# Side-chain choices in a nanobody against an HTH arsR-type domain-containing protein

The target is an HTH arsR-type domain-containing protein from Pseudomonadota.

Target sequence: MEKMDAIAKLSALAQPTRLDIYLAIARAKKGITSTEVAEQTGTMPTNTSVHLSILRNAGLVSSTKAGRTVTYRADGDALQTLSRFLIDAVG

Starting nanobody, numbered sequentially along the chain: EVQLVESGGGLVQPGRSLTLSCAASGSVGRVVFEGWYRQAPGKQRELVAAILLGFLLYADSVKGRFTISRDNAKNSIYLQMNSLRPEDTALYYCARVYFNGDLYFYWGQGTQVTVSS

Folding the sequences together gives this model.
């Protein structure tokens, strides 16, 4: 992972509400909808949508669509790669 | 400016427990990574346990024996080390990574843990 990619991901996670949304998605075993995320984090639906877009653009979450339902999942490789980058950079 | 100060190291018998503390003073942004590393003489430095954005990470060799925790009010992290073994003997030090547009790395000076009969 390049430093600039790590900074982009950390920048996406540096907002408290967006971090809460990311953590809710990462804890969900089989994915989670935007409605469920909004309920779990106490976030308004329109704000949740904006945060999810930012997380997806940073490569931290992905989504799949089945009919009208959009399901979000945390990218397991992104978090693992970010943690390895930080562990190696610290020493 | 940030300083990290470790404490709680010492000499203990195998099978005993220790709690390490790492107190931070100052801040240069948001903490995105904090944790414990150890280095035994002649060995490479290794991660022991960390908190990465709320996720807990453990080295395989310490899983089930060690627990990392944070006290936000004291700006401190702790390492509870149970069932200590001679191979846990090392200099233990904490590290933090801050994010504020860039990454800022800080290390403590370390606290010695010696596990011996």
């Amino acid at each position: 992972m390049e430093k600039m990619d790590a900074i982009a991901k950390l920048s996406a996670l540096a907002q408290p509400t967006r971090l809460d949304i990311y953590l809710a998605i990462a804890r969900a075993k089989k994915g989670i909808t935007s409605t469920e995320v909004a309920e779990q984090t106490g976030t308004m639906p329109t704000n949740t949508s904006v945060h999810l877009s930012i997380l997806r653009n940073a490569g931290l979450v992905s989504s799949t669509k089945a009919g009208r339902t959009v399901t979000y999942r945390a990218d397991g490789d992104a978090l693992q790669t970010l943690s390895r980058f930080l562990i190696d950079a610290v020493g | 400016e940030v300083q990290l100060v470790e404490s709680g190291g010492g000499l203990v018998q195998p099978g005993r427990s220790l709690t390490l503390s790492c107190a931070a003073s100052g801040s240069v942004g948001r903490v995105v990574f904090e944790g414990w590393y150890r280095q035994a003489p002649g060995k490479q430095r290794e991660l022991v346990a960390a908190i990465l954005l709320g996720f807990l990470l453990y080295a395989d060799s310490v899983k089930g024996r060690f627990t990392i925790s944070r006290d936000n009010a004291k700006n401190s992290i702790y390492l509870q080390m149970n069932s200590l073994r001679p191979e846990d003997t090392a200099l233990y030090y904490c590290a933090r990574v801050y994010f504020n547009g860039d990454l800022y790395f800080y290390w403590g000076q370390g606290t010695q843990v010696t596990v011996s009969s």

All structures and binding effects described here are computed predictions, and none has been measured.

## CDR3 and the target's terminal helices

In round 1, variant p.Phe99Arg gives a predicted loss of affinity against the starting design, which remains the running best. In the binder's CDR3 loop, Phe99 lies against target Ile7, Leu10, Ser11 and Ala14. The arginine variant cannot be placed reliably, so its contacts are unknown, but this largely nonpolar patch probably offers little to compensate a buried charge.

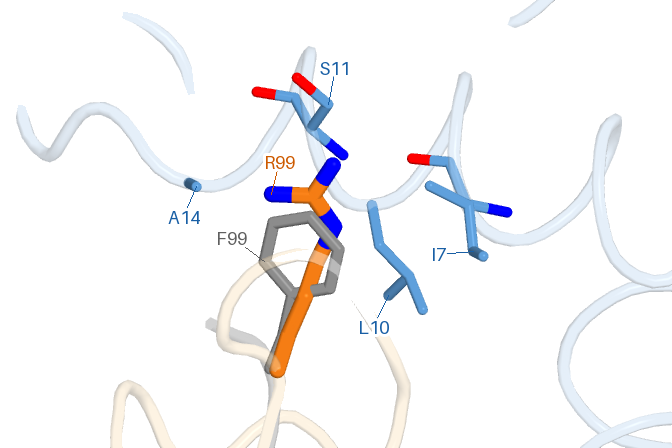
The p.Phe99Arg variant is laid onto the earlier pose, with the old side chain gray, the new one orange, and target Ile7, Leu10, Ser11 and Ala14 blue. These views use one predicted model apiece and draw its polar contacts as dashes; a bond that most other predictions lack is treated as absent in the text.

In round 2, the p.Leu103Tyr variant looks, by prediction, like a worse binder than the running best. Binder Leu103 touches target Leu10 and Phe85, whereas the variant yields no dependable structure. Tyrosine is longer and ends in a hydroxyl, so either bulk or polarity could be the difficulty.

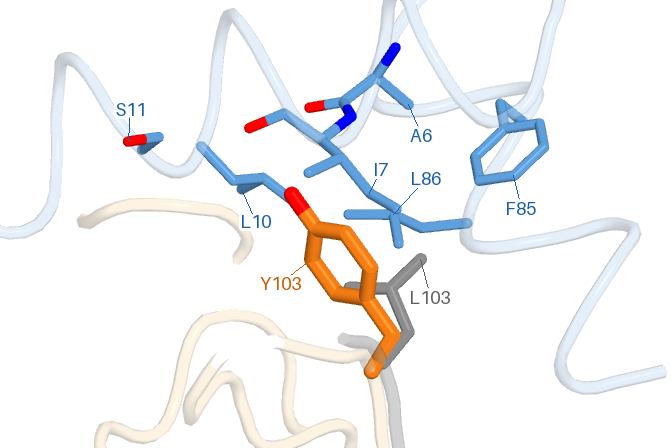
The p.Leu103Tyr variant is overlaid on the earlier pose near target Ile7, Leu10, Phe85 and Leu86.

In round 3, the binder bearing p.Leu103Asp is predicted to underperform the running best. Its placement is again uncertain. Aspartate is close to leucine in size, so the likelier cost is stripping water from a carboxylate beside target Leu10 and Phe85.

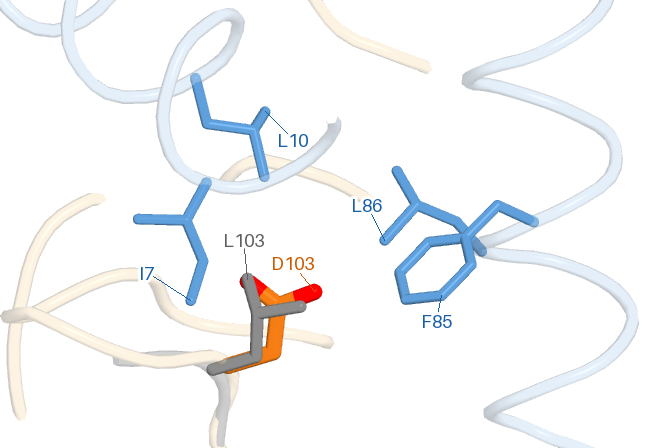
The p.Leu103Asp variant is superimposed on the earlier pose beside target Ile7, Leu10, Phe85 and Leu86.

In round 4, p.Phe99Gln + p.Phe105Asp lowers predicted affinity. The binder gives up the ring facing target Ile7 and Leu10, along with the ring of Phe105, which rests on target Ala89 and Val90. No trustworthy pose emerges. Loss of nonpolar surface is a plausible cause, but the cost cannot be divided between the changes.

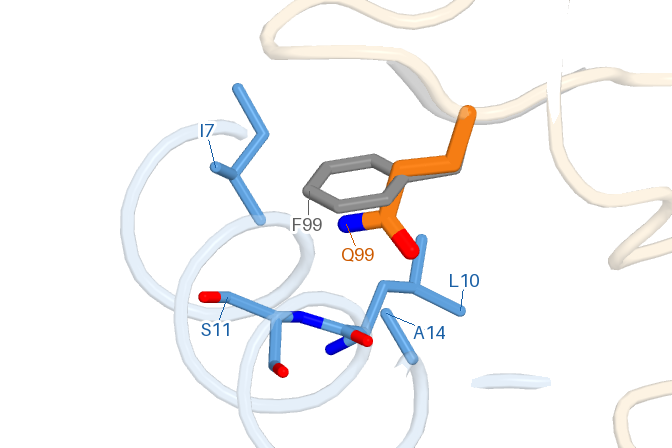
The p.Phe99Gln change is shown on the earlier pose with target Ile7, Leu10, Ser11 and Ala14.

## CDR1 and CDR2 along target Ala14 to Arg27

In round 5, the modelled p.Phe55Lys variant looks like a weaker binder than the running best, still the starting design. Binder Phe55, in CDR2, sits among target Tyr22, Leu23, Ala26 and Leu79. Where lysine would settle is unclear, but its charge seems poorly suited to such hydrophobic neighbours.

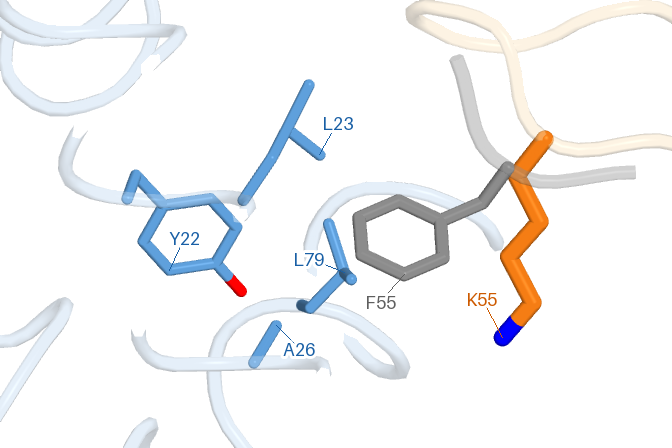
The p.Phe55Lys change appears with target Tyr22, Leu23, Ala26 and Leu79.

In round 6, the binder bearing p.Arg30Ile is predicted to outperform the running best, and it takes over that role. Binder Arg30, in CDR1, touches target Ala14 and hydrogen-bonds to its backbone. Isoleucine keeps the contact without the bond, which suggests that a compact nonpolar group is worth more here.

The effects also spread. Binder Val32 and Leu52 meet target Leu86 as binder Phe33 leaves it, and binder Phe55 loses target Tyr22. The backbone of binder Gly54 gains a hydrogen bond to target Arg27, so some of the benefit may be indirect.

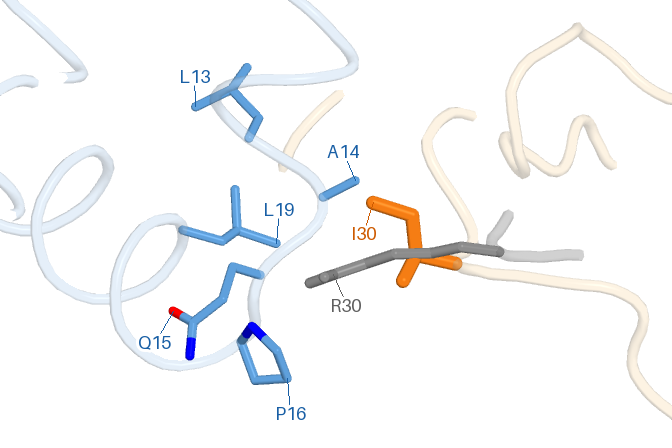
The p.Arg30Ile change is drawn beside target Leu13, Ala14, Gln15, Pro16 and Leu19.

In round 7, variant p.Gly54Ala leaves predicted affinity about level and is not kept. The backbone hydrogen bond to target Arg27 disappears, while the new methyl group reaches target Leu23. These effects may roughly cancel. Contact with target Leu86 also passes from binder Val32 back to Phe33.

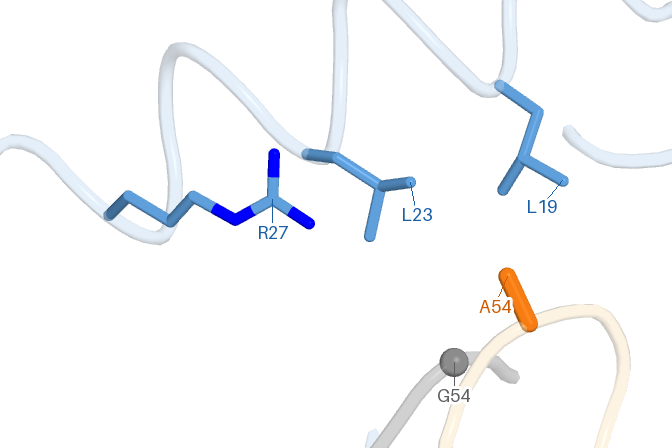
The p.Gly54Ala change is shown with target Leu19, Leu23 and Arg27.

In round 8, the p.Leu53Tyr + p.Phe55Ile variant looks neither better nor worse than the running best in predicted binding. Binder Leu53 touches target Leu82 and Leu86 in the running best. Tyrosine instead lies against target Leu10, Leu13, Ala14 and Leu19, and hydrogen-bonds to the backbone of that Leu10.

Meanwhile, the smaller binder Ile55 keeps target Leu79 but loses Leu23 and Ala26, and the bond to target Arg27 goes too. Gains at one position may offset losses at the other, and neither change is carried forward.

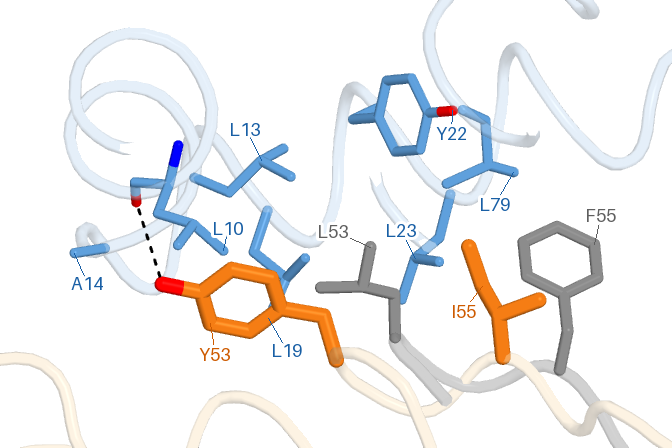
The changes p.Leu53Tyr + p.Phe55Ile appear among target Leu10, Leu13, Ala14, Leu19, Leu23 and Leu79.

In round 9, the binder bearing p.Gly54Gln is expected to perform like the running best, which stays in place. As with alanine, contact with target Leu23 replaces the bond to target Arg27. The position seems to have room for a longer, polar side chain without profiting from it.

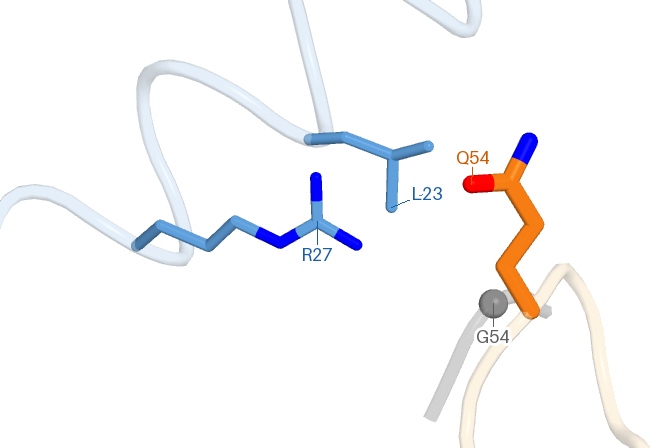
The p.Gly54Gln change is drawn next to target Leu23 and Arg27.

In round 10, p.Ile30Val + p.Phe55Trp brings a predicted affinity loss and is set aside. Binder Val30 still touches target Ala14, and binder Trp55 meets target Leu23, Ala26 and Leu79 just as phenylalanine does. The bond to target Arg27 is lost, but that also happens in neutral variants, so the contacts do not explain this result.

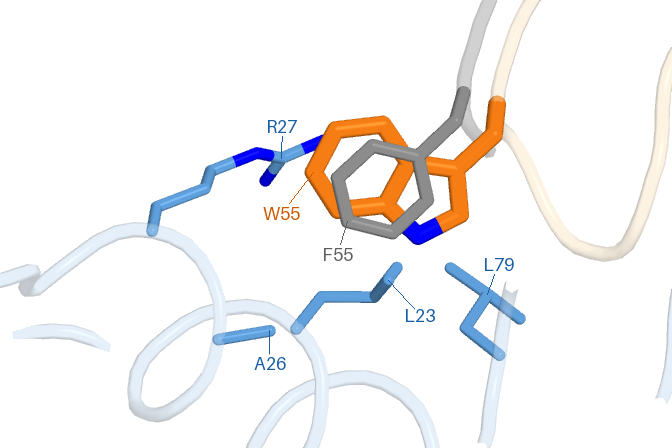
The p.Phe55Trp change is shown against target Leu23, Ala26, Arg27 and Leu79.

## The binder loops around target Leu86

In round 11, the modelled p.Gly54Met + p.Leu103Ile variant looks like neither a stronger nor a weaker binder, and it is not kept. Methionine makes the familiar exchange of the bond to target Arg27 for contact with target Leu23. Binder Ile103 retains target Leu10 and Phe85 and trades Leu86 for Ile7. Taken with the tyrosine and aspartate results, this suggests that binder position 103 prefers a medium-sized aliphatic group.

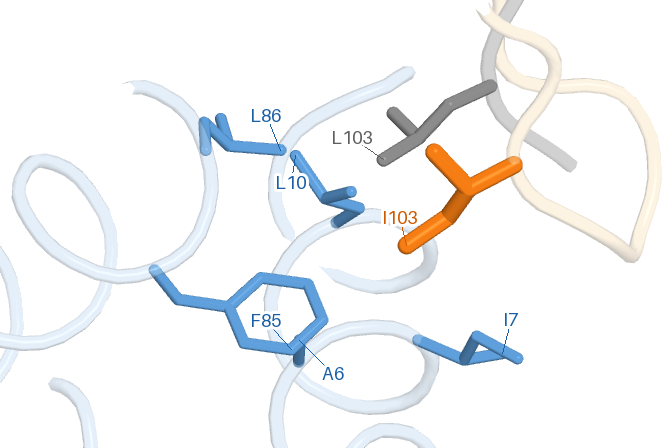
The p.Leu103Ile change appears with target Ala6, Ile7, Leu10, Phe85 and Leu86.

In round 12, the binder bearing p.Phe33Gly + p.Leu53Phe is predicted to fall far below the running best. Beforehand, binder Phe33 rests on target Val90, and binder Leu53 on target Leu82 and Leu86. Afterwards, no arrangement of the complex is convincing. Glycine may leave a cavity and loosen CDR1, while the added ring may crowd CDR2, and this round cannot separate those possibilities.

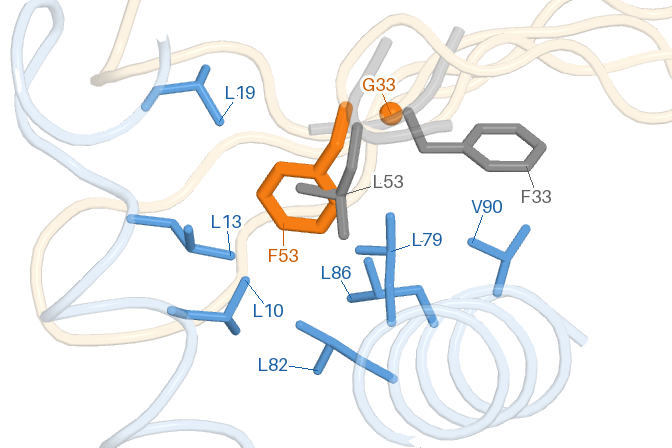
The changes p.Phe33Gly + p.Leu53Phe are drawn with target Leu10, Leu13, Leu82, Leu86 and Val90.

In round 13, variant p.Gly54Val + p.Leu57Ile gives a large predicted affinity gain and becomes the running best. Binder Val54 forgoes the bond to target Arg27 and lies against target Leu19 as well as Leu23. Binder Ile57 settles onto target Ile87, which leucine only grazes.

Among other shifts, binder Phe33 regains target Leu86, binder Tyr37 reaches target Gly91, and binder Phe55 recovers target Tyr22, while binder Phe99 loses target Leu10. Both new side chains branch at the beta carbon, and nonpolar bulk close to the backbone may fill these sites well. Alanine, glutamine and methionine at binder position 54 all miss target Leu19, but valine is never tested alone, so the credit belongs to the pair.

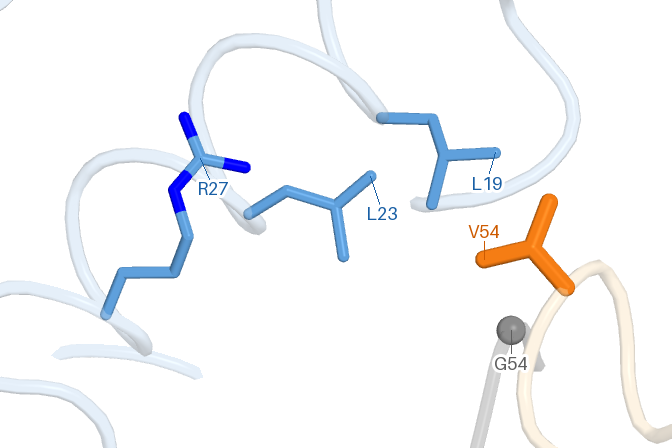
The p.Gly54Val change is shown beside target Leu19, Leu23 and Arg27.

In round 14, the p.Phe33Leu variant looks like a far worse binder in the prediction, so phenylalanine stays. Binder Phe33 now spans target Leu86, Ile87 and Val90, whereas leucine reaches only Leu86. New contacts elsewhere, such as binder Leu52 with target Leu79, do not make up the difference. Since this change stands alone, it suggests that hydrophobicity is not enough and that the ring's breadth is needed to bridge neighbouring turns of the helix.

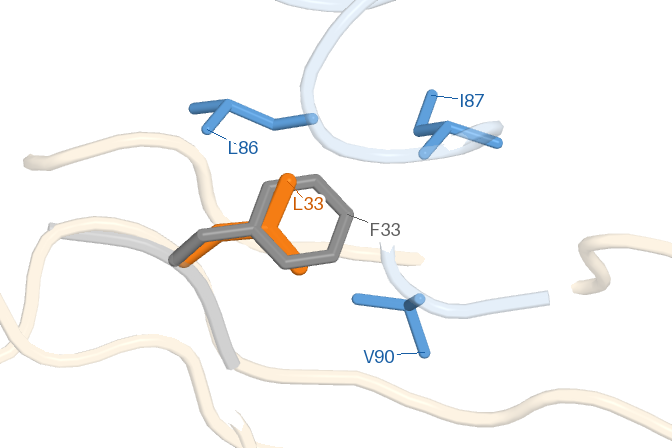
The p.Phe33Leu change faces target Leu86, Ile87 and Val90.

## Loop contacts near target Leu10, Ala14 and Leu79

In round 15, the binder bearing p.Phe55Leu + p.Phe99Leu is predicted to outperform the running best, and both changes are carried forward. Binder Phe55 touches target Tyr22, Leu23 and Leu79, while leucine merely brushes Leu79. Binder Leu99 keeps target Ser11 and exchanges Ile7 for Leu10. Nearby, binder Leu53 gains target Ala14, and binder Val54 loses target Leu23.

The contacts alone do not account for an improvement. Smaller nonpolar groups might let the loops seat more easily, but neither change is isolated.

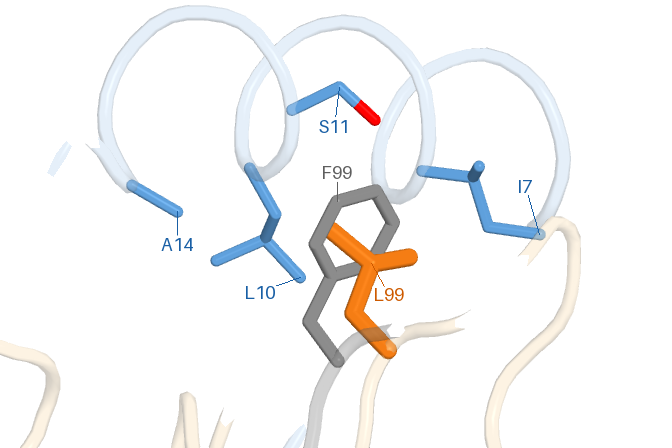
The p.Phe99Leu change appears with target Ile7, Leu10, Ser11 and Ala14.

In round 16, p.Ile30Pro + p.Val97Leu causes a large predicted loss of affinity and is not kept. Binder Pro30 hardly reaches target Ala14, on which isoleucine rests. Binder Leu97 presses against target Leu86, where valine only skims Leu86 and Val90. Proline may distort CDR1 by restricting its backbone, or the longer leucine may crowd the helix.

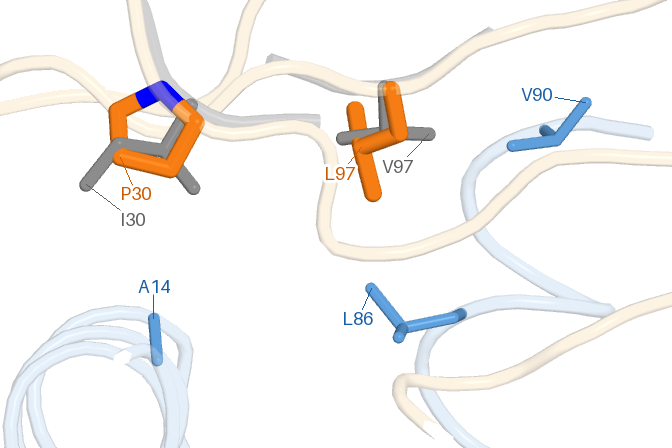
The changes p.Ile30Pro + p.Val97Leu are drawn with target Ala14, Leu86 and Val90.

## The interface as a whole

The best design overall comes from round 15 and carries p.Arg30Ile + p.Gly54Val + p.Phe55Leu + p.Leu57Ile + p.Phe99Leu. It is predicted to bind far better than the start, and its interface is modelled with confidence.

Final sequence: EVQLVESGGGLVQPGRSLTLSCAASGSVGIVVFEGWYRQAPGKQRELVAAILLVLLIYADSVKGRFTISRDNAKNSIYLQMNSLRPEDTALYYCARVYLNGDLYFYWGQGTQVTVSS

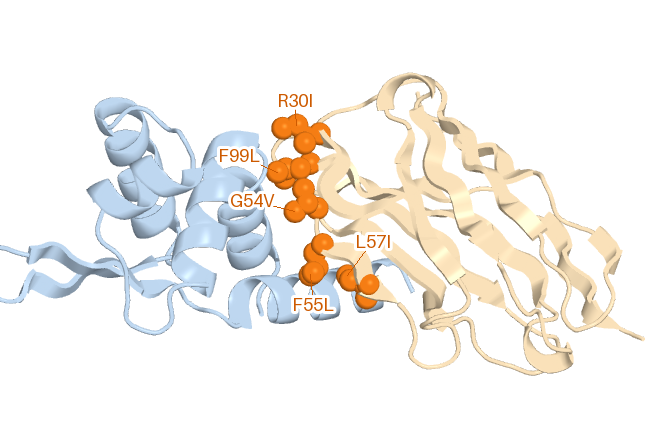
The whole complex shows the target in pale blue and the binder in pale orange, with side chains that differ from the start as orange spheres.

The predictions favor a mostly nonpolar binder surface fitted to the target's helices. The clearest requirement is the ring of binder Phe33 across target Leu86, Ile87 and Val90. Binder Leu47, Ile57, Phe105 and Trp107 add contacts along that helix, and binder Tyr37 hydrogen-bonds to the backbone of target Ile87. Binder Asp102 forms a salt bridge with target Lys3, although no round tests either polar link.

Along the target's Ile7 to Leu19 stretch, the predictions favor medium-sized aliphatic groups on the binder: isoleucine at 30, leucine at 53 and 99, valine at 54, and leucine or isoleucine at 103. The support for Val54 comes jointly with Ile57, and that for Leu99 jointly with Leu55.

They disfavor the charges tried at binder positions 30, 55, 99 and 103, tyrosine at 103, and a smaller side chain at 33. Proline or valine at 30, phenylalanine at 53, tryptophan at 55, leucine at 97, glutamine at 99 and aspartate at 105 also call for caution, though each is seen only alongside another change.